# Fitting a nanobody to the strands of a Methanospirillum DUF3467 protein

A surface made largely of β-strands poses a mixed chemical problem. Its backbone offers hydrogen bonds, its nonpolar side chains invite cover, and its charged groups need partners to compensate for any water they lose. The site on this DUF3467 domain-containing protein from Methanospirillum had all of these features, and the binder was a nanobody (VHH).

Target sequence: MATCTQGIFRYTFHVDPKPDSNFIQFLVNTKMATTYTIGPLTFFRVDTSSSLSIQGMVHDPDIIISTRFSVEDVKEFLSTLYSEYEDNINESGMDEPPGR

Starting nanobody: QVQLVESGGGSVQAGGSLRLSCAASGNVRSIDVMGWFRQAPGKEREGVAALWISNGFTYYADSVKGRFTVSLDNAKNTVYLQMNSLKPEDTALYYCAAFELEPVGPRRYEVSNDYWGQGTQVTVSA

Structure prediction before any mutation:
């Protein structure tokens, strides 16, 4: 689903798995995400240098992406983002034995 | 200090629409987020919708996505909740809330002050 205002498209993507604390920490560490906590709810926002923003809430599978790019470019961006996240998990899981 | 006054509640048949208003006054420039919460009898208060003043980001609870729209009129310091396709499950006391955020770490923000209206009743008949 998308809307457009003054050449900026606002896309809503339903993602699986939904954002959890690990995904948000990945965004904080690698994409300079900003987080906002209001009661039990944690919201996040990423602004990139290419005029693309990501907005969402922890545990909500609907992520909003605002950008001048086409839906096809956004899908590619998301695919790349999730690939980077998967690589981060694999490096973490291969690097250290479990604590005791 | 911020004061919030809700209006627009009432009774409507299922499938109908209502528009709630929340007028803010006082030191409104300090407010970062405005939103709507609701509480049905015997249930916990839940978030319905929120709007970030600076960038227009909006949030909606799953139960209202696609049916409710939050918006802001900056000139009147008023936030609205347009409620369409109302269901009996939407029956509740609806509260307007405003939040000031403060940094609690690098790129991390939390509520420093909150302000609440008195609530406006919405009743949806089957």

Target and binder were modeled together, so every structure and binding outcome here is a prediction, not a measurement. Residues are numbered sequentially along each chain, without an antibody numbering scheme.

At the start, the nanobody's CDR3 paired backbone to backbone with target T35 and T37, while CDR2 lay over target Y36, I38 and F43. Each mutant was made from the running best and compared with it.

## W52->F, Y59->K and R108->Q

This mutant was predicted to stabilize the complex and became the running best. In CDR2, F52 kept the tryptophan's contacts with target Y36 and F43 but lost I38. Y59 had packed on target F43 and M57; K59 still lay against F43, reached G56, and formed a salt bridge with D60 and a hydrogen bond to the target's D62 backbone. Position 108 in CDR3 only grazed target T35 before and after. Lysine plausibly suited this acidic edge, though no replacement was isolated.

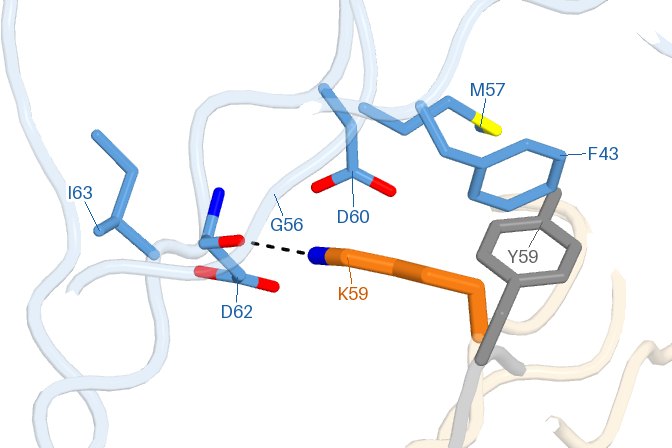
Y59->K near target F43, M57, D60 and D62, with the old side chain gray, the new one orange and target residues blue. The close-ups each come from a single predicted structure, whose polar contacts are dashed; a bond that most other predictions lack is treated as absent in the text.

## A50->T, F57->L and R107->K

Computed binding fell sharply, and the mutant had no reliable pose. In the running best, A50 in CDR2 had brushed target F43, and F57, in the same loop, had covered Q55, G56 and I64. R107 in CDR3 had lain along target M32, A33 and T34, hydrogen-bonding to the backbone there. The loss could not be assigned to one replacement.

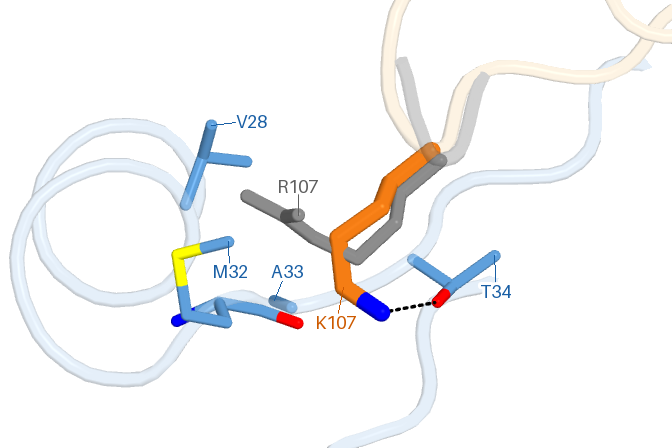
R107->K beside target M32, A33 and T34.

## F57->M, F99->Y and R107->E

A much weaker binder was expected here, and modeling found no dependable placement. The replacements removed the ring at 57, added a hydroxyl where CDR3's F99 met target I38, and reversed the charge at 107. Any of these could have contributed.

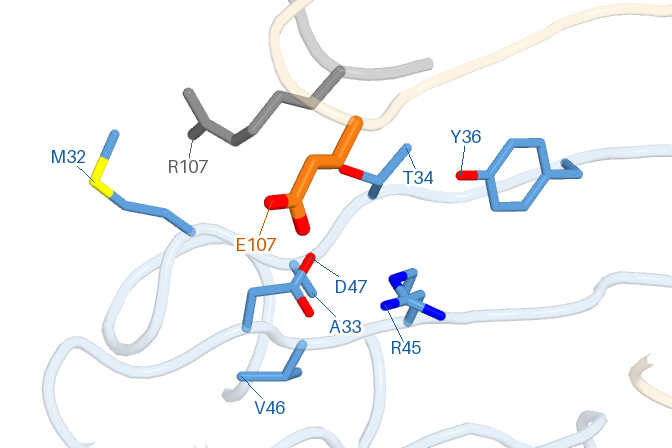
R107->E laid onto the earlier design's pose, near target M32, A33 and T34.

## R107->G

Alone, this replacement was predicted to destabilize the complex severely, leaving the pose uncertain. Glycine had no side chain to pack along target M32 through T34 or to donate arginine's hydrogen bonds. It may also have loosened CDR3 where the binder's backbone paired with target T35.

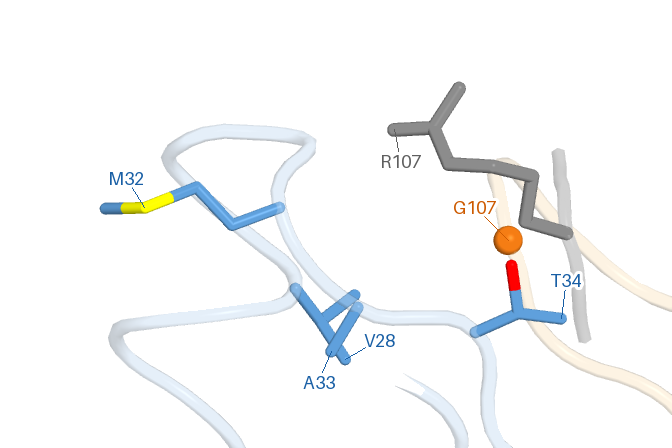
R107->G near target M32, A33 and T34.

## V28->T

Computed binding stayed about level, and the running best was retained. Neither valine nor threonine at this CDR1 position made steady contact with the target.

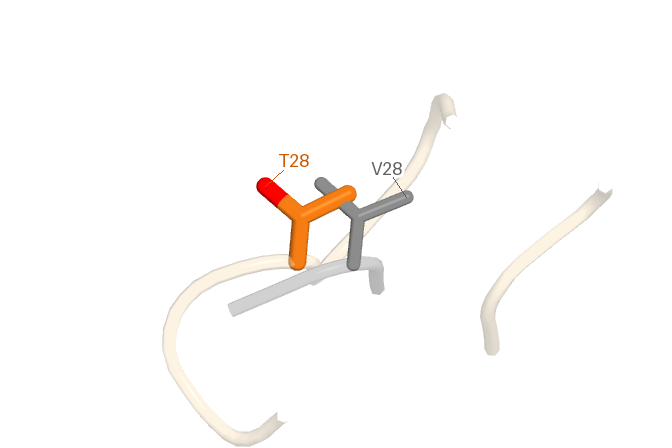
V28->T in the nanobody, with no target residue close enough to draw.

## R107->K

With lysine as the only change, computed binding went down. K107 preserved the backbone pairing with target T35 and the packing on A33 and T34, but lost contact with M32 and the hydrogen bonds to the M32 and A33 backbone. Positive charge was apparently insufficient: arginine's broad guanidinium group probably served this loop better.

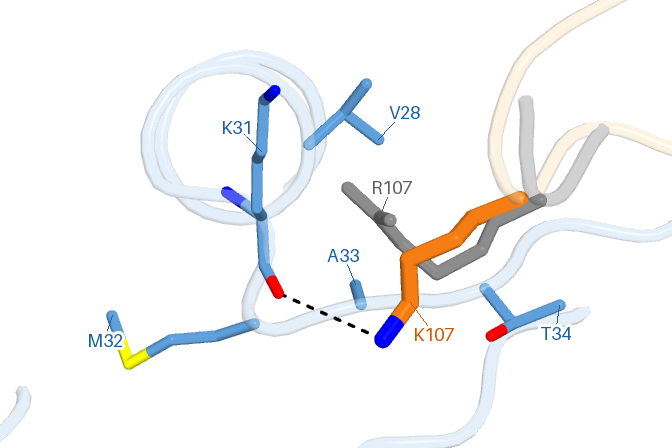
R107->K alongside target K31, M32, A33 and T34.

## A50->V

Valine was predicted to stabilize the complex and was carried forward. Where alanine had scarcely reached target F43, V50 packed against it. The added methyl groups probably filled spare room beside the ring.

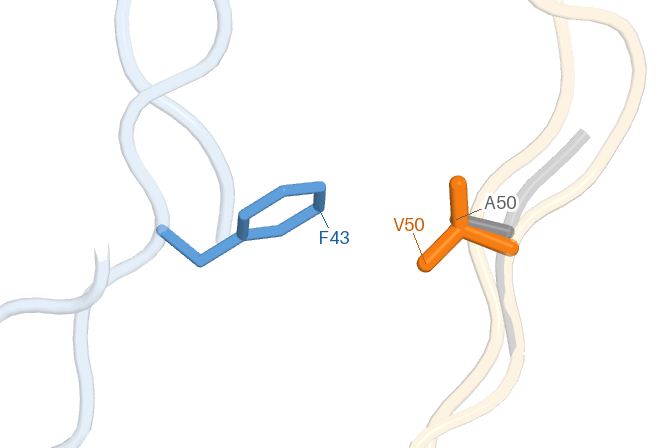
A50->V next to target F43.

## F57->W, L101->R and Y109->R

This combination was expected to bind far more weakly and yielded no trustworthy pose. In CDR3, L101 had packed on target Y36, and Y109 on T34 and Y36. Placing positive charges around that aromatic side chain may have been costly, but the larger ring at 57 could also have interfered.

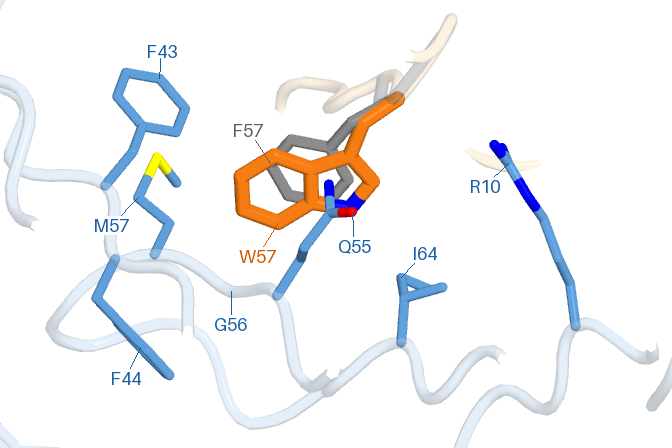
F57->W laid onto the earlier design's pose, near target F43, Q55, G56 and I64.

## F52->Y

Adding a hydroxyl sent computed binding steeply down, with no convincing pose. F52 had nestled against target Y36 and F43. The hydroxyl may have been crowded or buried without a partner, though there were no reliable new contacts to confirm this.

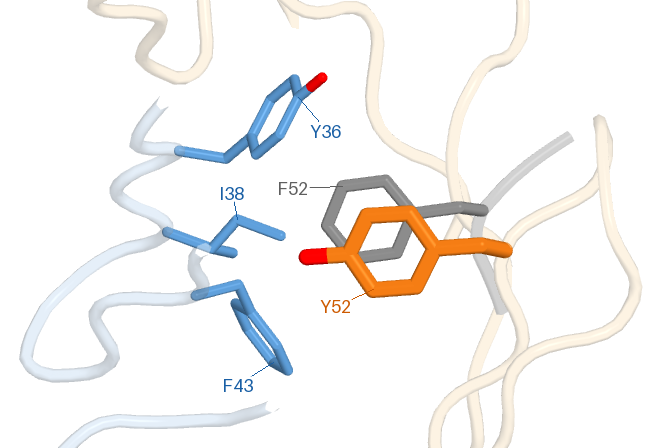
F52->Y among target Y36, I38 and F43.

## N55->D

The aspartate mutant was expected to be a stronger binder and became the running best. In CDR2, N55 had hydrogen-bonded to target Q55 and, through its backbone, to R10. D55 kept those bonds and added a salt bridge with target R45. The gain probably came from supplying a complementary charge with little change in shape.

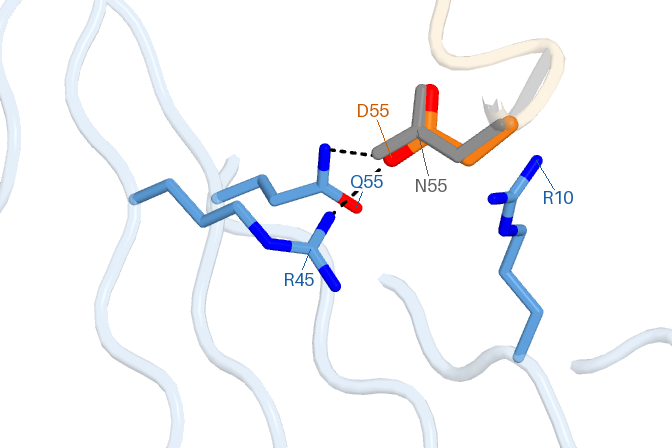
N55->D with target R10, R45 and Q55.

## F52->I

Isoleucine was predicted to destabilize the complex greatly. It still packed on target F43, which binder F57 now also touched, but it lost Y36. Hydrophobicity alone seemed inadequate where a flat ring had spanned both target aromatics.

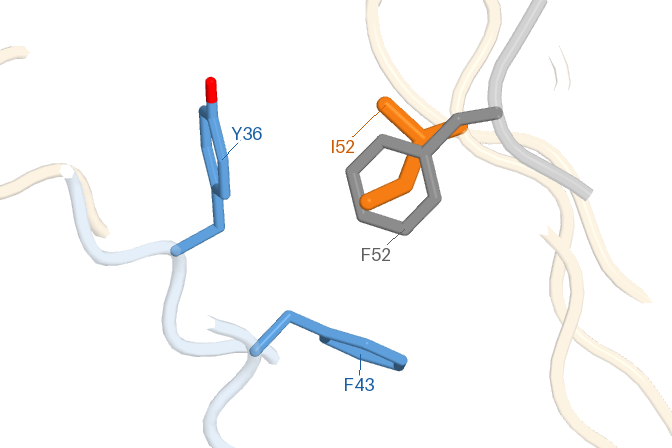
F52->I near target Y36 and F43.

## D55->N, K59->Y and R107->G

Computed binding dropped a long way. N55 barely reached target R45 and lacked the aspartate's bonds to R10 and Q55. Y59 packed on target F43 and M57 but gave up the links to D60 and D62. G107 bonded to target T35 through its backbone while losing M32 through T34, and binder Q108 gained contact with target V28. Since glycine had already been damaging alone, the cost of the reversions remained unclear.

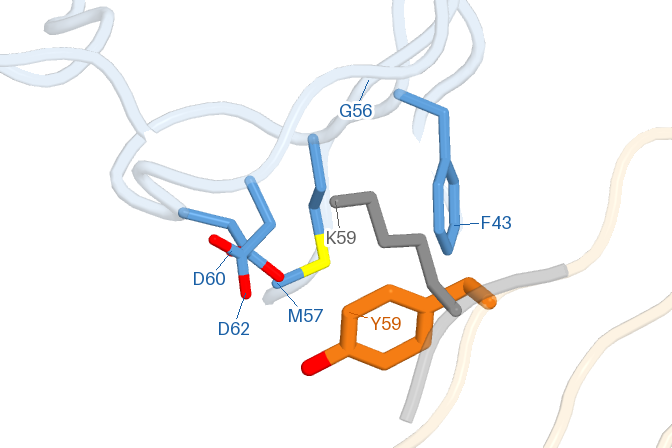
K59->Y near target F43, M57, D60 and D62.

## F52->E, F57->H and Y109->S

The prediction was for a far weaker binder, with no settled pose. Each replacement put a more polar group where an aromatic ring had packed. A carboxylate against target Y36 and F43 was a plausible liability, but its effect was not separated from the others.

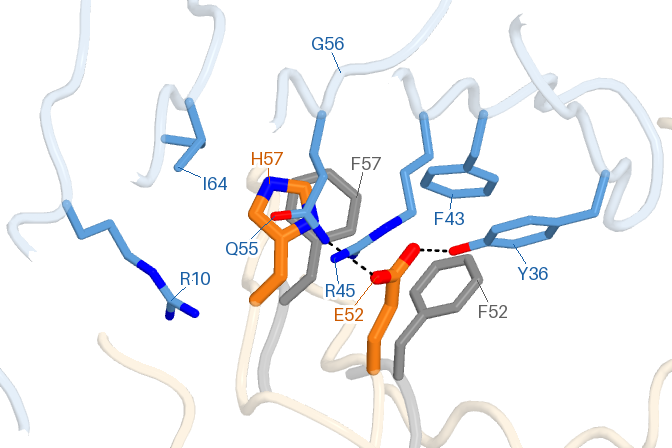
F57->H and F52->E near target Y36, F43, Q55 and I64.

## V50->I, F52->V and G56->S

Together these were predicted to destabilize the complex. I50 maintained the packing on target F43, whereas V52 kept only Y36. Binder G56 had skimmed target R10, and S56 formed a backbone hydrogen bond to it. Incomplete cover at 52 may again have mattered; the contacts did not establish why the loss was milder than with isoleucine there.

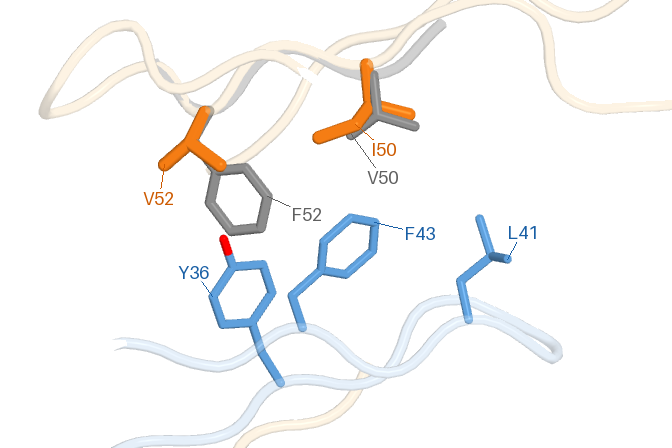
F52->V and V50->I beside target Y36, L41 and F43.

## V50->M

Methionine left computed binding essentially unchanged, so valine stayed. M50 touched target I38 as well as F43, and binder L101 also gained I38. The extra contacts brought no evident benefit, perhaps because ordering a flexible side chain offset them.

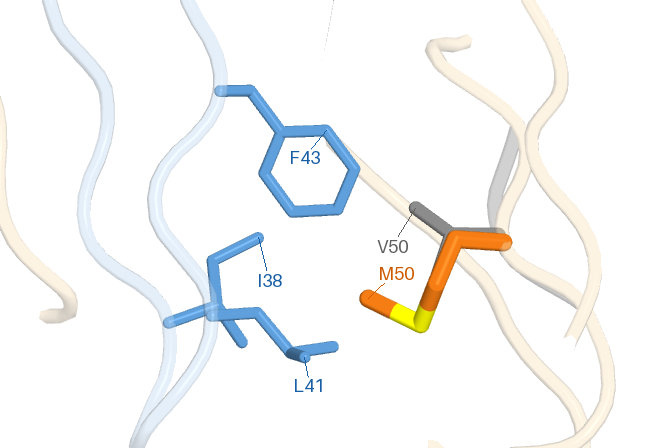
V50->M near target I38, L41 and F43.

## Y109->T

Threonine was expected to give a weaker binder. It retained the backbone pairing with target T35 and T37 and the contact with Y36, but no longer packed on T34. Binder R107 gained a further backbone bond to target T35. Tyrosine's broad ring thus seemed to add something that strand pairing could not supply.

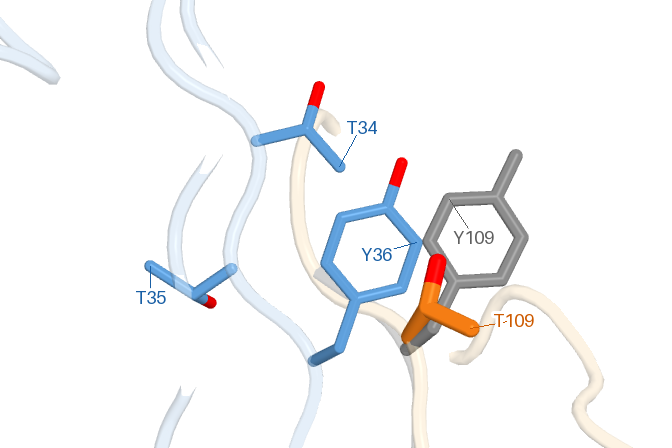
Y109->T beside target T34, T35 and Y36.

## The resulting nanobody

The best design carried A50->V, W52->F, N55->D, Y59->K and R108->Q. It was predicted to bind far more strongly than the start, with a confidently modeled interface.

Final sequence: QVQLVESGGGSVQAGGSLRLSCAASGNVRSIDVMGWFRQAPGKEREGVAVLFISDGFTKYADSVKGRFTVSLDNAKNTVYLQMNSLKPEDTALYYCAAFELEPVGPRQYEVSNDYWGQGTQVTVSA

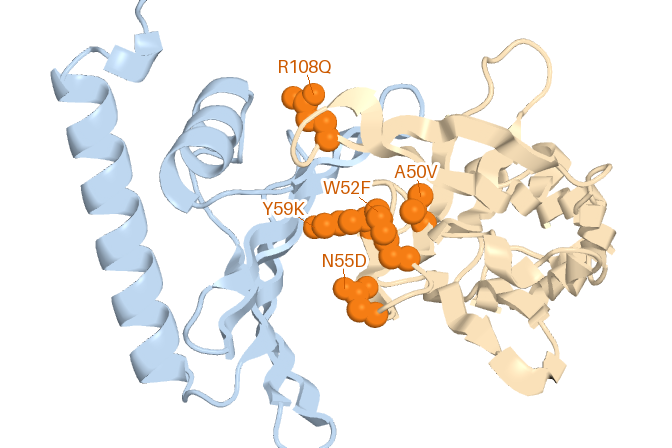
The whole final complex, with the target pale blue, the binder pale orange and side chains that differ from the start as orange spheres.

## What this target wants from a binder

The predictions favored a CDR3 paired with target T35 and T37 through the backbone of binder residues 107, 109 and 111. Along that strand, they preferred arginine at 107 for the target's M32 loop and tyrosine at 109 to cover T34 and Y36.

At the nonpolar center, they favored phenylalanine at binder position 52 across target Y36 and F43, with valine or methionine at 50. Binder V33, F99 and V111 covered target I38, L101 met Y36, and F57 rested on Q55, G56 and I64, although none was varied alone.

At the rim, the models favored aspartate at binder position 55 opposite target R45. Lysine at 59 faced target D60, as did framework K65, but its support came only from combined replacements. The changes to avoid, by these predictions, were a hydroxyl or a branched aliphatic side chain at 52, glycine or lysine at 107, and trading the ring at 109 for a small side chain.